The target is a polysaccharide deacetylase from leotiomyceta.

Target sequence: MEPELEKEYIRRQLKSVKELTGEYPCGWYYGRLSPRSRALVWEVYKEQGIPLLWESDAYCDDLPYWVDVPAEKDAEKAEGMLMIPYTYDNNDLKFHSTTGTFSPQAFFEYLQSAFDVLLAEGYAGTPKMMTIGLHCRIIGKPGRFMALKRFVEYLSSRPDGEVWVTRRDEIAKHWRKQYPYQKGKR

Starting binder: MSSRFRRVMRQLEELYRRGRAGDDDWDEDDDRDSGVLSRHVSPDGEVLYQFDLFIIPRRRRRR

Predicted complex (target, then binder):
């Protein structure tokens, strides 16, 4: 997709969300259309005067991280974009599997297993993030909800301090304060 | 159960009630922005909730 067409797409998405909710979104979640999408999103947010707290088209890491804004060639003028990963394999869309064999018990076991692995990695070295995507129309079935309830009960049984549950905008604010972007570093 | 996990459970129960009722569109009177789950409204009005876990959020700081 040509860059100007992609920027117009981004502008339309932001406008649509603003019209629906009354606010511009402070984080970008609406996908990539090209290798240039990160830069184009940043450019549109900047031209619109909208703060861009985070972007979630990042699948490679289990923690927030900074990327340089690609349009800047001068390291002292470079700006950071905060990436907050989205681990979509824990999404309730799994209940719409084409195999027809996915169950509430399997969902609970998958979430618990993913959490246990990430917890062990956290103790061994670095903090980890895990994201569970939820849709009302999918999780709003009694058996499916019970699986999710069981998982939250499991989390609540863990020692204090092992898990922090909060919104992405709060994670972004916290991370920006603790690990600010370092301009001019090349 | 800590107050944070009680809030998580309350918000998940709200998602369940809405999904059970067939109501999955954004509602401007909805106060879910005060909750602990992220809410993302797509341009076509579909809502995604992200239940984010930050695991071992405080590691030892280097001196």

All structures and binding effects here are computed, and only experiments could confirm them.

## Mutant 1

The binder receives M9→F, L12→Y, L48→D and I55→P. Helix residues M9 and L12 contact target L148, K149 and V152, while strand residues L48 and I55 lie against patches around target Y86 and F115.

With these mutations, the binder is predicted to bind far less tightly, and no reliable pose emerges. One possible cause is that proline cannot donate a backbone hydrogen bond, which may break I55's pairing with target K128. The starting design remains the reference.

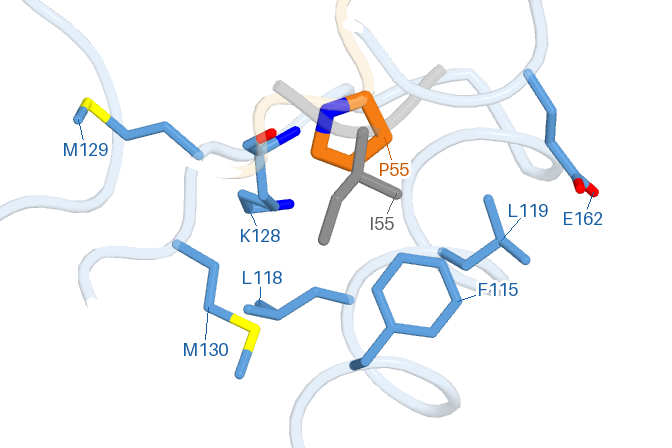
I55→P near target F115 and K128, with the old side chain gray, the new one orange and target residues blue. Each close-up shows one of several predicted models, with close polar atoms joined by dashes; the description keeps to bonds found in a majority of the models.

## Mutant 2

E13→R changes a helix residue touching target F145, and G35→M a loop residue whose backbone hydrogen-bonds to target R167.

Predicted affinity rises, and this mutant becomes the reference. R13 still touches F145, while M35 keeps the bond and adds packing against R167. Arginine suits an aromatic neighbor and methionine offers surface that glycine lacks, so either could help.

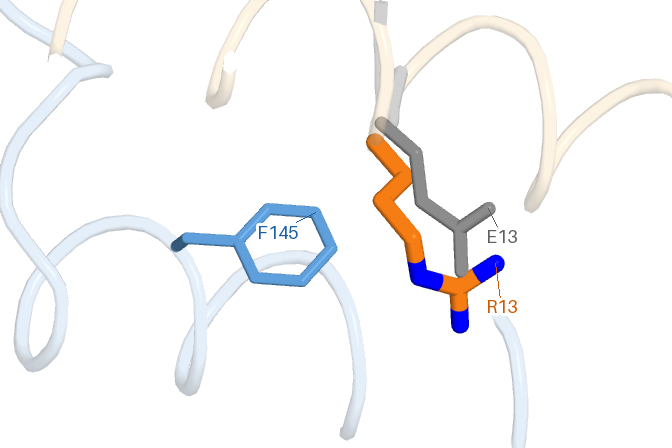
E13→R beside target F145.

## Mutant 3

D23→E and R59→P alter loops. D23 only grazes target C136 and R137, and R59 has no lasting partner.

The variant is expected to bind about as strongly, so the reference stays. Neither position gains contacts, which likely explains the tolerance.

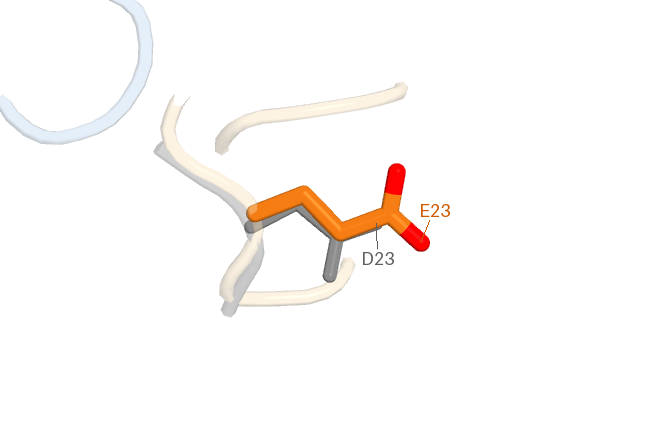
D23→E, with no target residue close enough to draw.

## Mutant 4

This mutant combines M35→D, L48→Y, D52→N and P57→N. M35 rests on target R167, L48 meets target Y29, Y86, G133 and H135, D52 forms a salt bridge with target R168, and P57 is peripheral.

In the model, the binder holds much less tightly. D35 loses its grip on R167, Y48 keeps only H135, and neutral N52 hydrogen-bonds to R168 without the charge pairing. Any of these losses could matter.

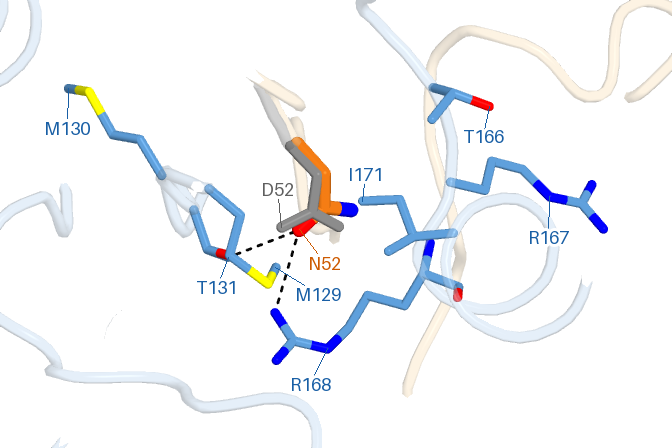
D52→N near target T131, T166 and R168.

## Mutant 5

Y16→R accompanies R59→P. The Y16 ring lies against target G140, K141, P142 and F145, while R59 is unengaged.

Computed affinity falls relative to the reference. R16 hydrogen-bonds to the G140 backbone but loses K141, and P59 touches target P127. Since R59→P was tolerated in mutant 3, losing the ring is the likelier cause.

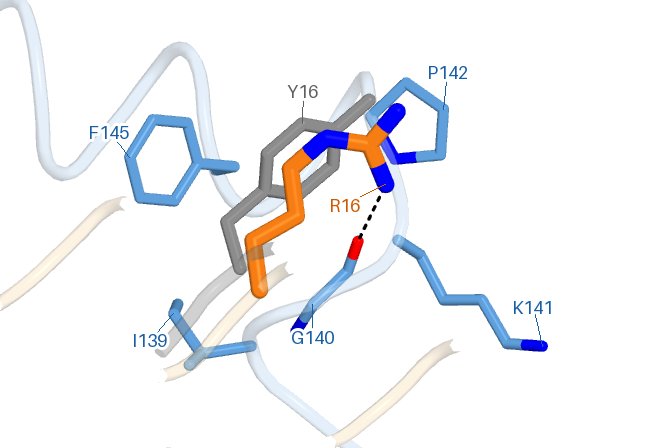
Y16→R beside target G140, K141, P142 and F145.

## Mutant 6

Q50→L replaces a hydrogen-bond partner of target R168. I56→L changes a side chain touching target L119, G122, Y123 and E162.

The variant is predicted to bind about as strongly, and the reference stands. L50 trades its hydrogen bond for contact with target Y86. L56 sheds its packing but keeps a backbone bond to E162, suggesting that this side chain matters little.

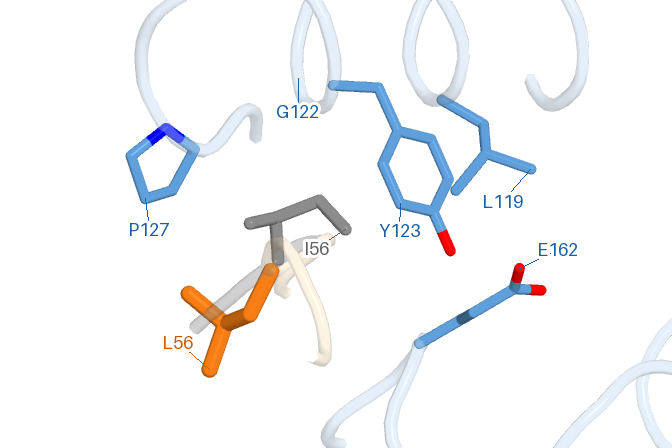
I56→L near target L119, Y123 and E162.

## Mutant 7

F5→I and L12→V alter helix residues facing target L148, V152 and L155. L53→W and I55→Y alter strand residues set against target M130, F151 and F115.

With these four, modelled binding is far weaker, and no dependable pose is found. The larger rings may crowd the hydrophobic patch, though there are no contacts to test that idea.

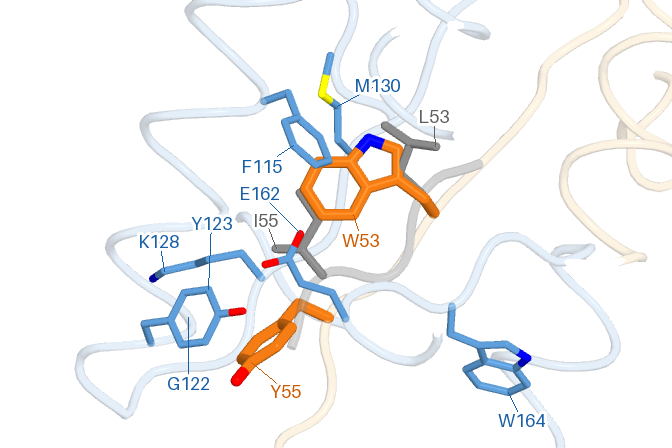
L53→W and I55→Y near target F115, M130 and W164.

## Mutant 8

S38→G removes a side chain from a residue hydrogen-bonded to the target R168 backbone. Y49→F removes the hydroxyl from a residue paired through its backbone with target L134.

Predicted affinity drops sharply. The pose shifts and both residues lose steady contact. Glycine may loosen the first strand, but the two effects cannot be separated.

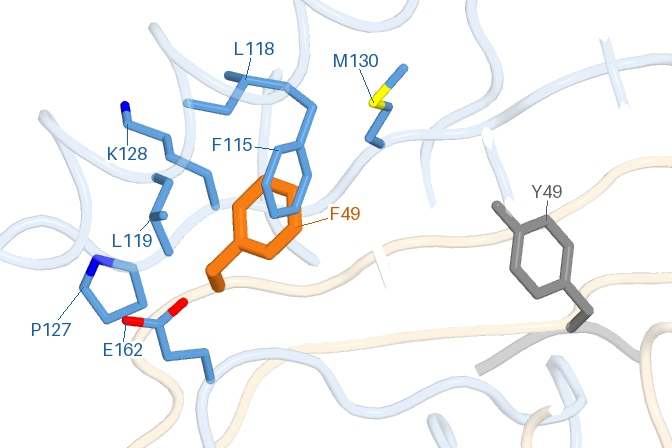
Y49→F near target F115, L118 and L119, with the old binder laid onto the new pose.

## Mutant 9

The mutations are F5→S, L15→M, R18→M and V47→I. F5 covers target V152, L155 and S156, L15 contacts target L134 and C136, and the other two sit at the margin.

The variant is expected to bind much less strongly. M15 keeps its partners and M18 reaches C136, but S5 offers only a hydrogen bond to S156. Lost hydrophobic packing at position 5 is a plausible cause.

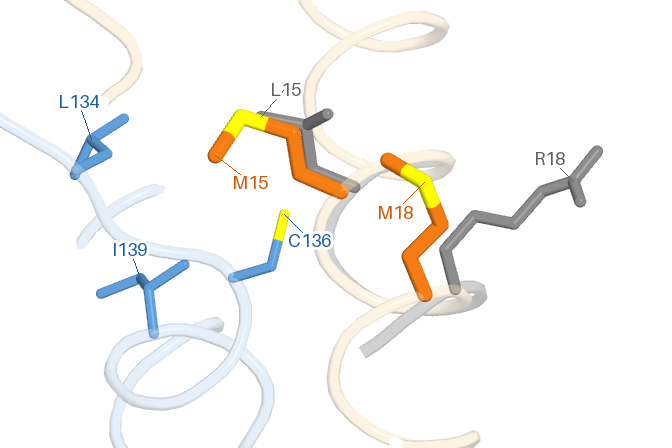
L15→M and R18→M near target L134, C136 and I139.

## Mutant 10

This mutant carries R4→M, F51→L, I56→G and R60→P. F51 contacts target I132, V152 and V165, and I56 lies by target L119 and Y123. Both arginines are largely free.

The binder is predicted to hold about as tightly, leaving the reference unchanged. L51 keeps I132 and V165, and G56 keeps its backbone bond. New contacts from M4 to target W164 and V165, and from P60 to target Q178, may offset the lost packing.

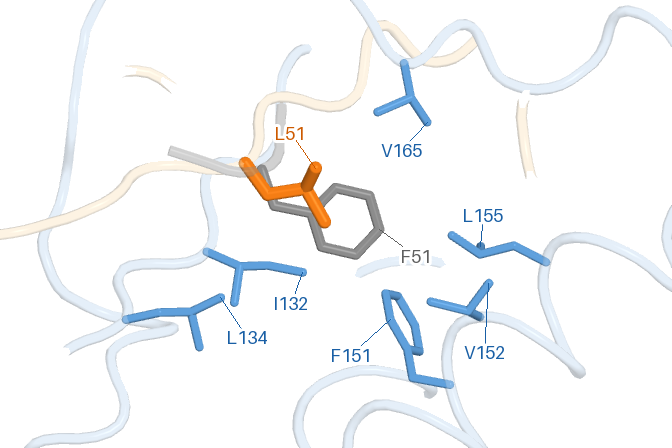
F51→L near target I132, V152 and V165.

## Mutant 11

M35→G, Y49→L, I56→G and P57→F come together. M35, Y49 and I56 make backbone bonds to target R167, L134 and E162 respectively, while P57 makes little contact.

Computed affinity falls steeply. L49 and G56 keep their bonds and F57 reaches target W164 and H174, but G35 nearly lets go of R167. That loss may contribute, although glycine made this bond in the starting design, so the explanation is incomplete.

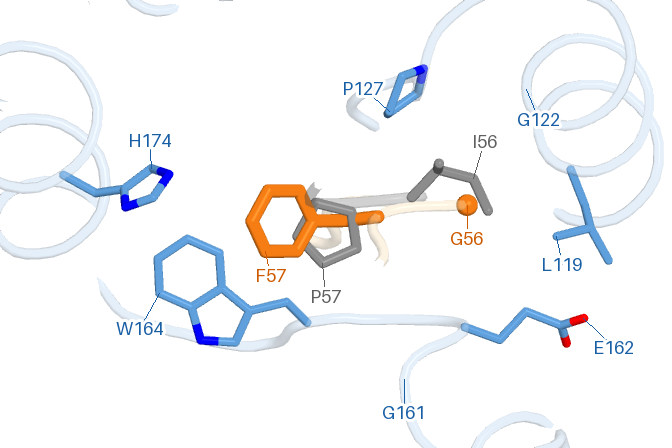
P57→F and I56→G near target E162, W164 and H174.

## Mutant 12

The mutations are L37→I, S38→A, Y49→Q and Q50→I. L37 brushes target R167, S38 and Q50 hydrogen-bond to target R168, and Y49 pairs with target L134.

The variant is modelled to bind far less strongly. The pose moves, those bonds vanish, and I37 and I50 meet target V17 and Y29 instead. As in mutant 8, changing S38 and Y49 together may unseat the strands.

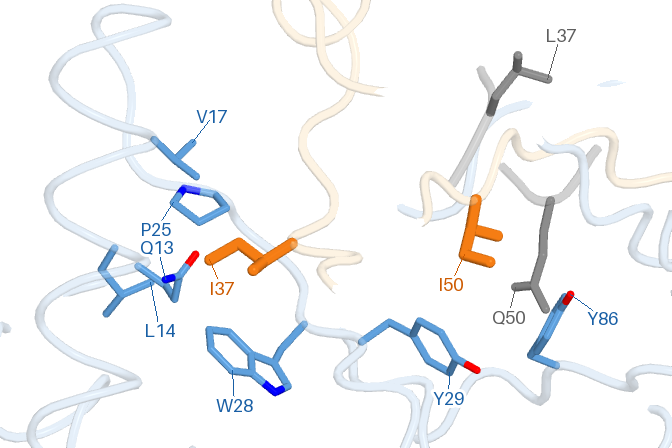
Q50→I and L37→I near target V17, Y29 and Y86, with the old binder laid onto the new pose.

## Mutant 13

F5→L and L48→E join I56→G and R59→P. F5 lies on target V152, L155 and S156, and L48 among target Y29, Y86, G133 and H135. I56 touches target L119 and Y123, and R59 is free.

With these mutations, predicted binding is less tight. L5 keeps its partners, while E48 loses Y29 and hydrogen-bonds to target Y86, N91 and H135. The other two mutations were tolerated earlier, so the cost of partly burying a charge at 48 is a reasonable suspect.

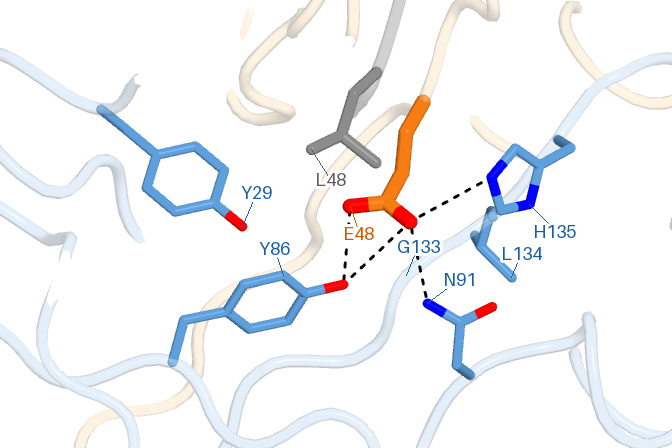
L48→E near target Y29, Y86, N91 and H135.

## Mutant 14

Y16→I replaces the ring spanning target G140 to F145. V41→Y enlarges a residue that contacts target L20 and T21 and hydrogen-bonds to target Y30.

Expected affinity falls substantially. I16 loses target K141 and P142, and Y41 touches target V17 and T21 without the Y30 bond. This fits a preference for a ring at 16, though V41→Y may share the blame.

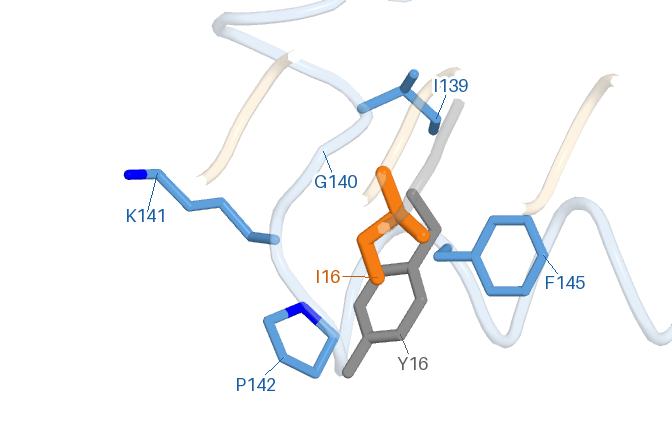
Y16→I beside target G140, P142 and F145.

## Mutant 15

This mutant combines F5→L, D23→E, F51→L and F54→L. F5 and F51 both touch target V152, F54 contacts target P127, M129, W164 and W175, and D23 is peripheral.

The variant is predicted to bind more strongly and becomes the reference. L5 and L51 give up V152 but keep their other partners. L54 retains its backbone bond to W164 and exchanges P127 for target L63 and I171. Leucine may fit this hollow better, but no mutant isolates it.

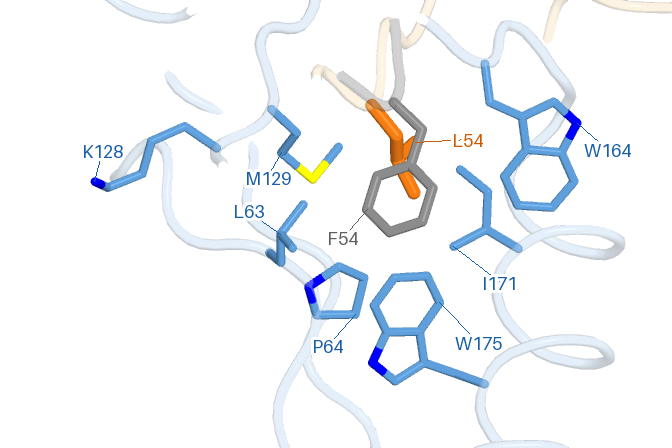
F54→L among target L63, M129, W164, I171 and W175.

## What the predictions favor

Mutant 15 is the best design overall, carrying F5→L, E13→R, D23→E, G35→M, F51→L and F54→L.

Final binder: MSSRLRRVMRQLRELYRRGRAGEDDWDEDDDRDSMVLSRHVSPDGEVLYQLDLLIIPRRRRRR

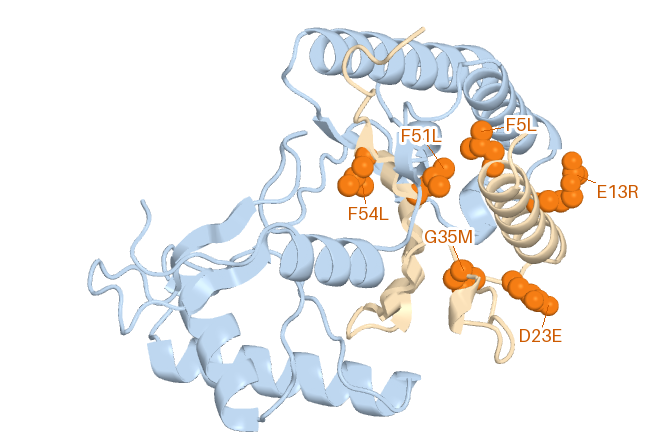
The final complex, with the target pale blue, the binder pale orange and side chains that differ from the start as orange spheres.

The predictions favor a binder strand that pairs with the target backbone through positions 49, 51, 53, 54 and 55. Medium-sized hydrophobic side chains suit it: leucine at 48, 51, 53 and 54, and isoleucine at 55. The binder helix does best with a hydrophobic residue at 5 and tyrosine at 16, against target L155 and F145 respectively. Around target R167 and R168, the better designs have M35, S38 and negatively charged D52, and they also retain Y49. Positions 23, 56 and 59 appear more forgiving.

The predictions discourage charge or extra bulk at 48, large rings at 53 and 55, proline at 55, serine at 5, losing the ring at 16, and changing S38 and Y49 together. Each preference is inferred from mutations made in combination.